Client: What surface of the target does this minibinder cover?

Consultant: A largely helical face of a bacterial adenine DNA glycosylase, where exposed nonpolar side chains lie beside a patch rich in lysine and arginine. The effects we discuss, like the structures, come from computation rather than experiment.

Client: The target sequence is MYVKTTVRNPPWYTAMMQRSPLTKVQSFRKKILRFYRLHRRDLPFRNTTDPYKITVAEIMLQQTQVDRVVPKYIAWVKKWPNWQRLSRASNLQLLKLWSGLGYNRRALNLGKLAKAVVDEFGRKIPDNPEALEKLPGIGPYTSRAILIFAFNKPFITIDTNIRRVILYELNLPATTSLKEVEKLAWRLLPKKRSRDWHNALMDYSRLVLPAQIKHIPALSKQSKFEGSLRQIRGEIVRQLTTKPFVDIGQVMKALKRTRQDTVKATTTLKKDGIVEVRKNRITLV

The starting binder, two helices joined by a loop, is MKKEILERVIDLFAKDADEELEKLDEEFFSKGNWDEEEFEKREQELHEKVFQKYVNKFKKEAK

Here is the predicted structure of the unmutated complex.
Amino acid sequence: MYVKTTVRNPPWYTAMMQRSPLTKVQSFRKKILRFYRLHRRDLPFRNTTDPYKITVAEIMLQQTQVDRVVPKYIAWVKKWPNWQRLSRASNLQLLKLWSGLGYNRRALNLGKLAKAVVDEFGRKIPDNPEALEKLPGIGPYTSRAILIFAFNKPFITIDTNIRRVILYELNLPATTSLKEVEKLAWRLLPKKRSRDWHNALMDYSRLVLPAQIKHIPALSKQSKFEGSLRQIRGEIVRQLTTKPFVDIGQVMKALKRTRQDTVKATTTLKKDGIVEVRKNRITLV
Amino acid sequence: MKKEILERVIDLFAKDADEELEKLDEEFFSKGNWDEEEFEKREQELHEKVFQKYVNKFKKEAK
Repeated sequence: MYVKTTVRNPPWYTAMMQRSPLTKVQSFRKKILRFYRLHRRDLPFRNTTDPYKITVAEIMLQQTQVDRVVPKYIAWVKKWPNWQRLSRASNLQLLKLWSGLGYNRRALNLGKLAKAVVDEFGRKIPDNPEALEKLPGIGPYTSRAILIFAFNKPFITIDTNIRRVILYELNLPATTSLKEVEKLAWRLLPKKRSRDWHNALMDYSRLVLPAQIKHIPALSKQSKFEGSLRQIRGEIVRQLTTKPFVDIGQVMKALKRTRQDTVKATTTLKKDGIVEVRKNRITLV
Repeated sequence: MKKEILERVIDLFAKDADEELEKLDEEFFSKGNWDEEEFEKREQELHEKVFQKYVNKFKKEAK
């Protein structure tokens, strides 16, 4: 938005206008949204406004790359097209379809979420942050993602990539505080286009920034995940999708892993509420 | 010097505009009121008011 004038402005007037916080905001918005119009990714969960389908996608995208999510999302929404159908799924069915995405507790929480939506919210996920954050598996980040992507509400979310876009485009130092970035993110948000805006930022970050801004530190420490335990956890869950129980000794032999690592992985599955263990026998909860 | 005056006025304008916009953001956020058309209208009106204030301040100080 600009101020229209019938007289040529002197250089000092133009200089003052160019230093305006609002002029900078409008320039940033124009650049990002033009990029999105020309280069947006074609992703299946962007072709719907169904809050159920968008919620499934957002939970899958937590800690899982888009390329892995896409085929699982398609299979999931085909099998369970709405909250009511999902609410009737068994833990076995949820884990079987989720296999390969990792972090399997998300699958069980999605089932619990479906039951709560059906039982307590008339089969419609709520569209306000207070109600959303009381639901199983929905914290503040997931709540805002639902409000943004399913309901196009004027909320912001900031991950490492969005922070990097803001710092890069505004020429701000990497030491800029998260609080200041949040203030800027809110100001930058085109309030009527929250969904498009956040999709645009993610696509811009992926396609434009990767080489030039990778020196800006991540917001959270990307801890060295122990891939060895993840392999064992995945194999146990995979076998439990086809067997009534799994023997710890058999898992040890199949993966050529120590008993100590196998027990440790099994304990983490029990702690996550995915399995029960009786002696050496593992079963789904 | 006029250049020094201009830079000082621009810095004051940017700071004041930033503070006023932040107050507007907080007002709407605290109410839980998401009338986006009203927000955009008030945002533009506020910016214009602050901008003209500092246009006038620069003209007076550059004499």

Would Leu21→Lys + Glu40→Asp + Gln52→Glu + Tyr54→Phe in the binder count as affinity maturation?

Consultant: No, predicted affinity erodes badly, and no reliable pose emerges. Of the four original residues, only Glu40 makes much contact, a salt bridge to the target's Lys192. A shorter acid might miss it, but this trial cannot separate the changes.

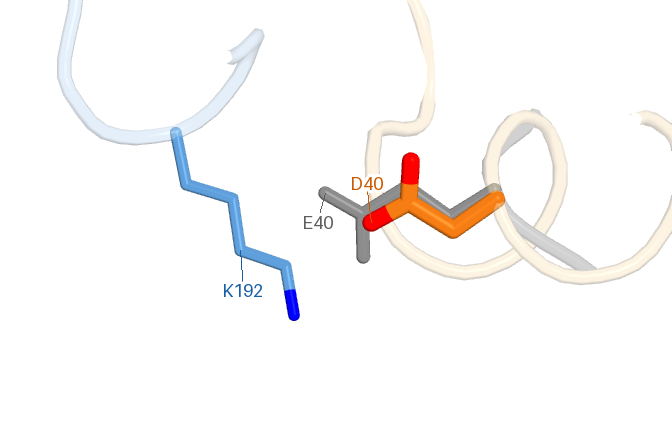
Glu40→Asp near Lys192, overlaid on the earlier pose, with the old side chain gray, the new one orange and target residues blue. Dashes in these pictures mark polar contacts in a single prediction; the discussion ignores those that don't recur across predictions.

Client: Would Glu37→Asp be a step backward?

Consultant: No, a predicted step forward. In the second helix, Glu37 only grazes the target's Lys192, whereas Asp37 forms a salt bridge with it as the binder's Glu40 loses its own. The shorter side chain may position the charge better. This becomes the running best.

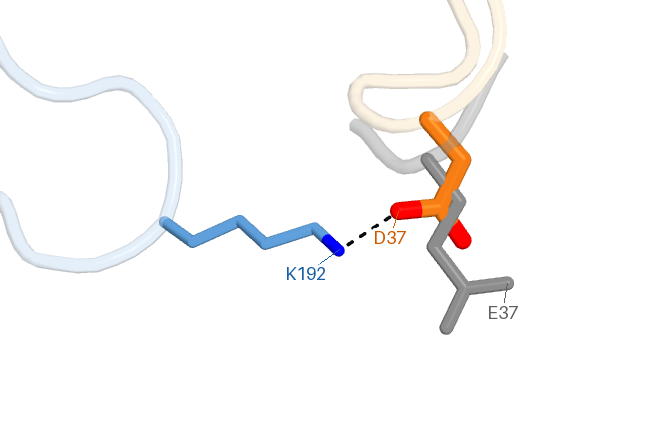
Glu37→Asp beside the target's Lys192.

Client: Glu22→Asp + Phe29→Tyr + Glu43→Thr + Phe58→Met: good idea or bad for binding?

Consultant: Bad; predicted binding drops sharply, with no trustworthy pose. In the running best, Glu22 pairs with the target's Lys183, while the other three rest on its Trp186, Leu22 and Trp12, respectively. Any of these contacts could be suffering.

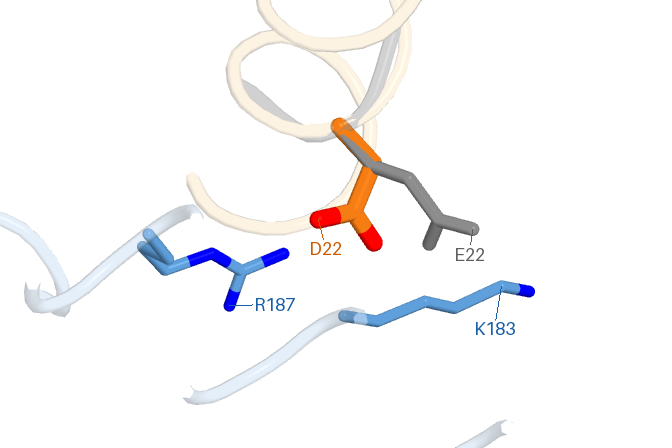
Glu22→Asp, overlaid on the earlier pose, with the target's Lys183 and Arg187.

Client: Is Phe13→Leu + Asp25→Phe + Glu43→Gln + Lys59→Leu neutral for binding?

Consultant: No, it is predicted to be very detrimental, and the pose is uncertain. The changes shrink a side chain lying on the target's Met16 and Ser20, remove an acid paired with its Arg187, and alter the neighbors of its Leu22 and Trp12. The blame cannot be divided from this alone.

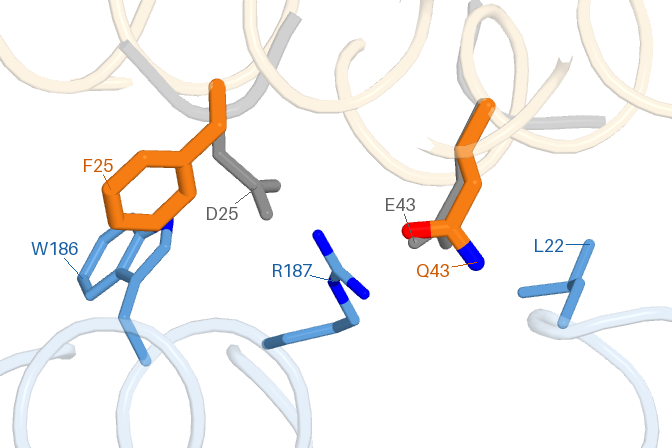
Asp25→Phe and Glu43→Gln, overlaid on the earlier pose, with the target's Leu22, Trp186 and Arg187.

Client: Is Asp25→Phe alone worth synthesizing for tighter binding?

Consultant: No, it is expected to bind worse. Asp25, in the first helix, hydrogen-bonds to the target's Trp186 and forms a salt bridge with Arg187. Phenylalanine still touches Trp186 but can make neither bond, and the binder's Trp34 loses contact with Trp186 too. Nonpolar bulk seems a poor substitute for this acid.

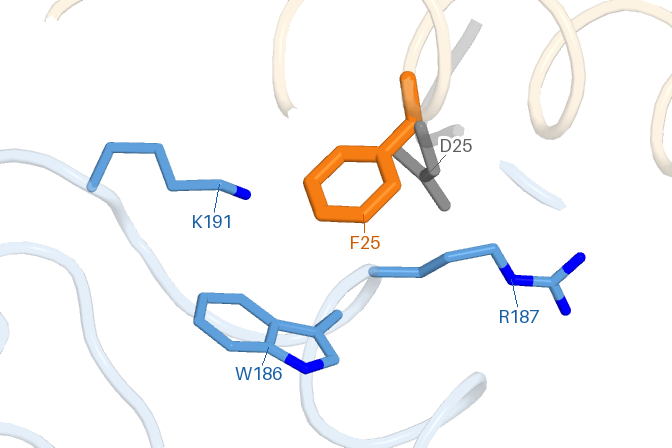
Asp25→Phe with the target's Trp186, Arg187 and Lys191.

Client: Verdict on Trp34→Asp?

Consultant: Detrimental, by prediction. From the binder's loop, Trp34 lies against the target's Pro154, Trp186 and Lys191. The variant has no dependable pose, but a small acid presumably cannot replace that broad ring, even near a lysine.

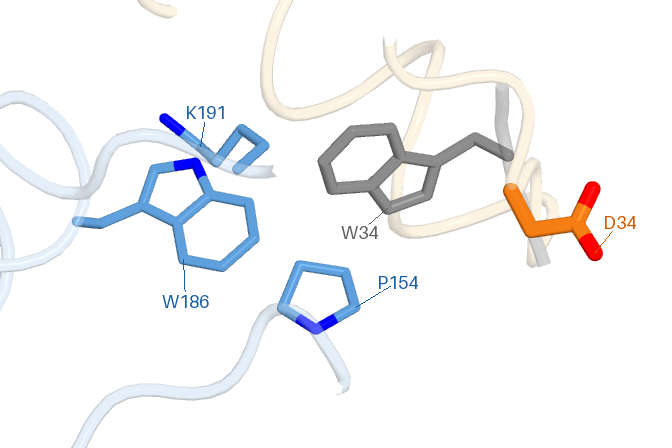
Trp34→Asp with the target's Pro154, Trp186 and Lys191.

Client: Would Asp18→Glu + Glu36→Gln + Glu43→Gln + Phe58→Leu mature affinity?

Consultant: Yes, predicted affinity rises greatly, and all four carry into the running best. Glu18 keeps the salt bridge to the target's Arg187, and Gln43 stays on its Leu22. Gln36, whose amide can donate hydrogen bonds, gains them to the backbone of the target's Leu189 and Pro190. Leu58 reaches the target's Met16 as well as Trp12. Elsewhere, the binder's Asp37 gains a salt bridge to Lys191, while its Asp25 leaves Trp186. The credit belongs to the set.

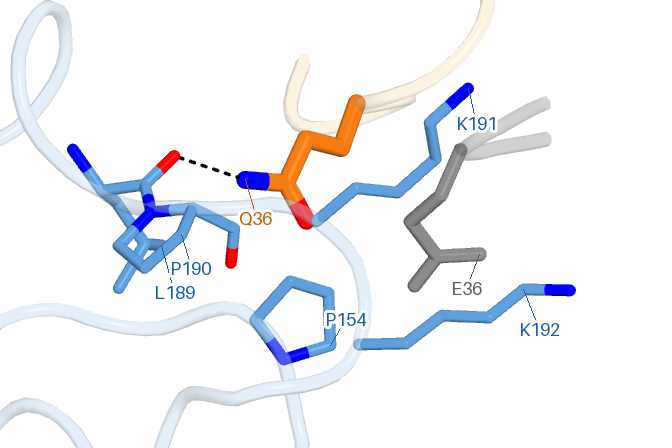
Glu36→Gln with the target's Pro154 and Leu189 through Lys192.

Client: Does Ala14→Gln set the binder back?

Consultant: No, in the predictions it is more like standing still. Ala14 already touches the target's Arg19, and glutamine adds hydrogen bonds to that residue, including its backbone. Such bonds may merely replace ones to water. Alanine stays.

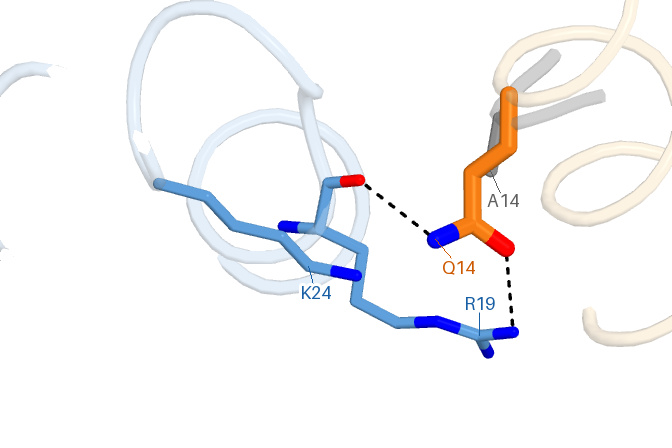
Ala14→Gln with the target's Arg19 and Lys24.

Client: Is Leu21→Phe a good idea or a bad one?

Consultant: Good; modelled affinity rises. In the first helix, Leu21 rests on the target's Pro21 and Leu22. Phenylalanine keeps both and reaches Arg187, so the larger ring plausibly fills this spot better, although a few contacts elsewhere lapse. It joins the running best.

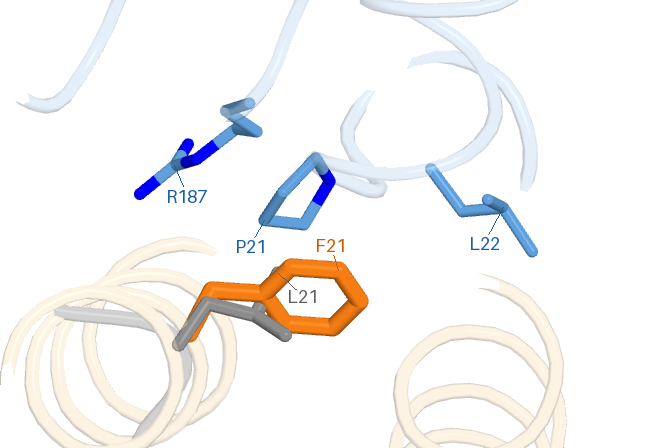
Leu21→Phe with the target's Pro21, Leu22 and Arg187.

Client: Is Gln36→Met neutral as far as binding goes?

Consultant: Yes, about neutral as computed. Methionine gives up the hydrogen bond to the target's Leu189 backbone, keeps touching Lys191, and adds nonpolar contact with Pro154 and Trp186. The trade appears even, and glutamine stays.

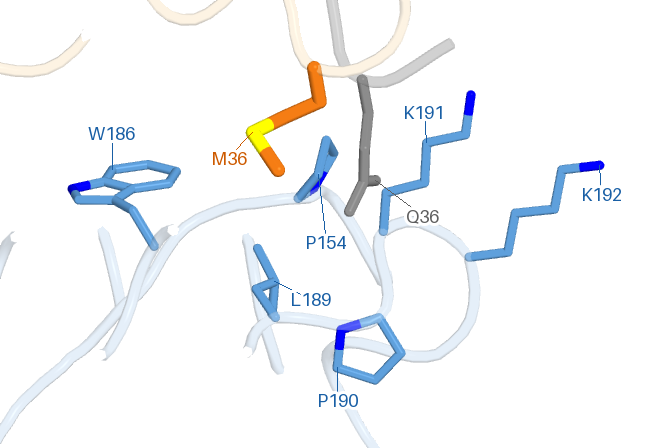
Gln36→Met with the target's Pro154, Trp186 and Leu189 through Lys192.

Client: Is Phe13→Glu + Gln36→Thr + Val55→Ala + Leu58→Gly worth making?

Consultant: No, it is predicted to bind far worse and finds no convincing pose. Phe13, Val55 and Leu58 together cover the target's Trp12, Tyr13 and Met16. Charging one and shrinking two probably strips that cover, and threonine may fall short of the target's Leu189, though no change is isolated.

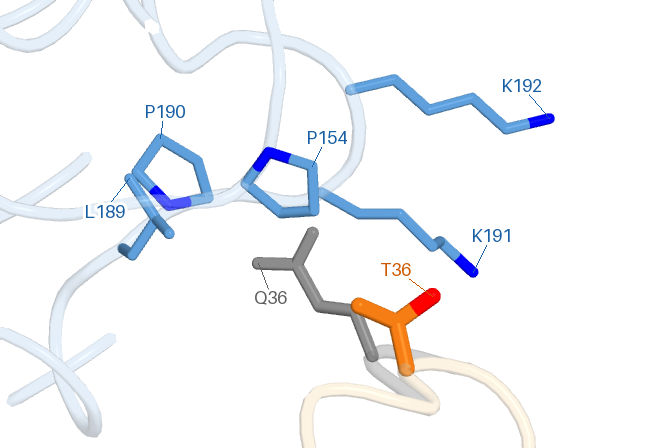
Gln36→Thr, overlaid on the earlier pose, with the target's Pro154 and Leu189 through Lys192.

Client: Your verdict on Phe21→Leu + Asp37→Asn + Glu40→Leu + Gln43→Asn?

Consultant: Strongly detrimental in the prediction, with the pose unresolved. Asp37 and Glu40 both pair with the target's Lys191, and Glu40 also with its Arg29. Neutral replacements cannot form those salt bridges, which may compound the loss of the Phe21 ring. Gln43 has little contact to lose.

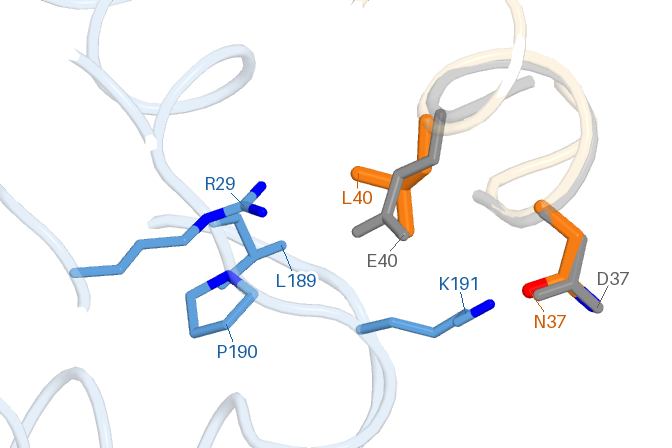
Glu40→Leu and Asp37→Asn, overlaid on the earlier pose, with the target's Arg29 and Leu189 through Lys191.

Client: Would Gln36→Glu be an affinity-maturing change?

Consultant: No, it erodes predicted affinity. Glutamate hydrogen-bonds to the target's backbone at Lys191 instead of Leu189. The binder's Asp37 loses its salt bridge to Lys191, and its Phe21 and Phe39 leave Arg187. Since glutamine and methionine fare alike, this position seems to prefer an uncharged side chain despite the nearby lysines.

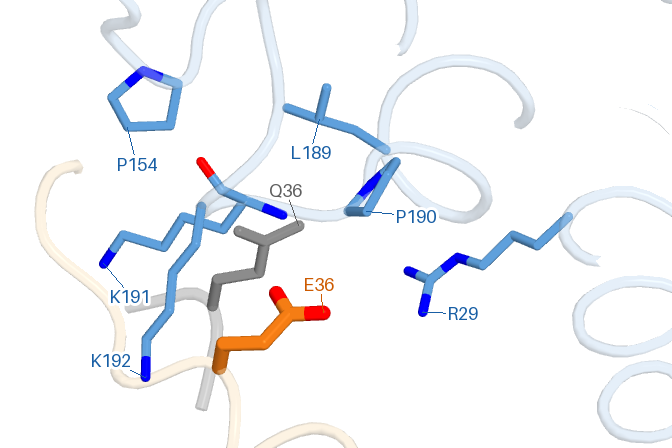
Gln36→Glu with the target's Arg29, Pro154 and Leu189 through Lys192.

Client: Would Phe21→Leu + Gln36→Glu + Phe39→Leu + Tyr54→Ile be a step backward?

Consultant: Yes, predicted binding worsens greatly, without a credible pose. The changes remove two rings from the target's Arg187 and one from its Met16, and put an acid where glutamine bonds to its Leu189. Leu21 and Glu36 are each less favored individually; the share of the other two is unknown.

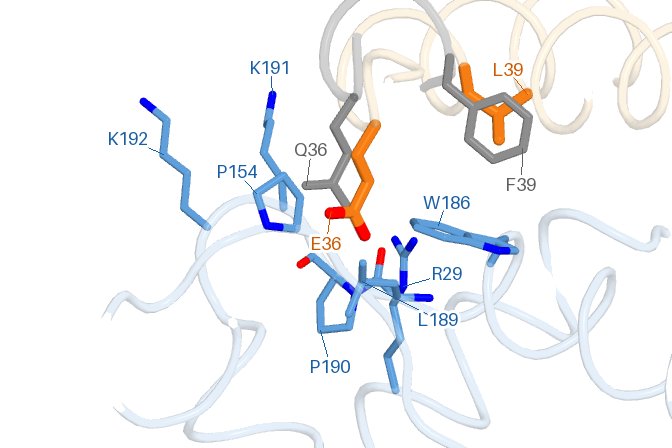
Gln36→Glu and Phe39→Leu, overlaid on the earlier pose, with target residues including Pro154, Trp186 and Lys191.

Client: Good or bad idea: Asp11→Glu + Phe13→Leu + Ala14→Ser + Trp34→Tyr?

Consultant: Bad; expected binding falls steeply, and no pose is secure. Asp11, Phe13 and Ala14 all meet the target's Arg19, Phe13 also covers its Met16 and Ser20, and Trp34 sits on its Pro154 and Trp186. Smaller side chains at 13 and 34 may leave gaps, but the cause is unresolved.

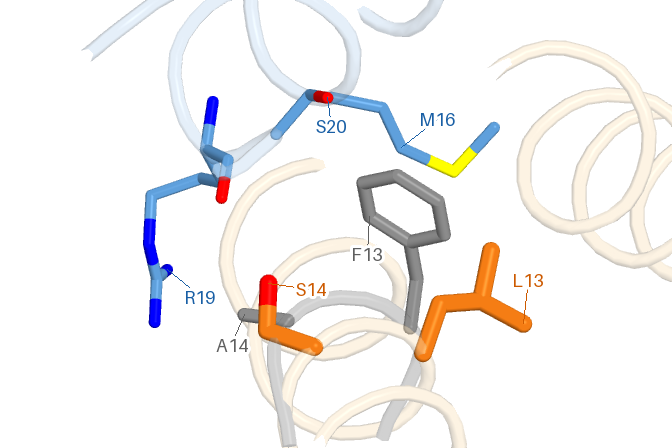
Phe13→Leu and Ala14→Ser, overlaid on the earlier pose, with the target's Met16, Arg19 and Ser20.

Client: Which design comes out best overall?

Consultant: The one carrying Asp18→Glu + Leu21→Phe + Glu36→Gln + Glu37→Asp + Glu43→Gln + Phe58→Leu, with a confidently modelled interface and far better predicted binding than the start. Its sequence is MKKEILERVIDLFAKDAEEEFEKLDEEFFSKGNWDQDEFEKRQQELHEKVFQKYVNKLKKEAK

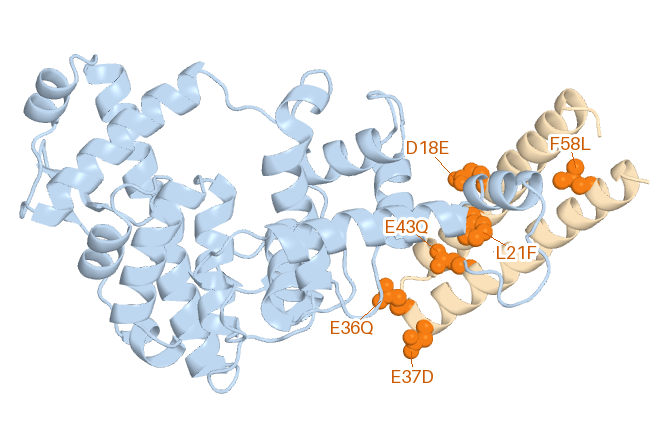
The final complex, with the target pale blue, the binder pale orange and the changed side chains as orange spheres.

Client: So what does this target want from a binder?

Consultant: The predictions favor nonpolar cover over the target's Trp12, Tyr13 and Met16, supplied by the binder's Phe13, Phe51, Val55 and Leu58, though none is varied alone. Single changes support phenylalanine at binder position 21, against the target's Pro21, Leu22 and Arg187, and tryptophan at 34, against its Pro154 and Trp186.

They also favor well-placed acids: the binder's Glu18 and Asp25 facing Arg187, and its Asp37 and Glu40 facing Lys191, with the most direct evidence at 25 and 37. Binder position 36 suits uncharged glutamine or methionine, and extra hydrogen bonds from 14 bring no clear gain. They argue against an acid at 34 or 36, a phenylalanine at 25 and, more tentatively, shrinking several nonpolar contacts at once.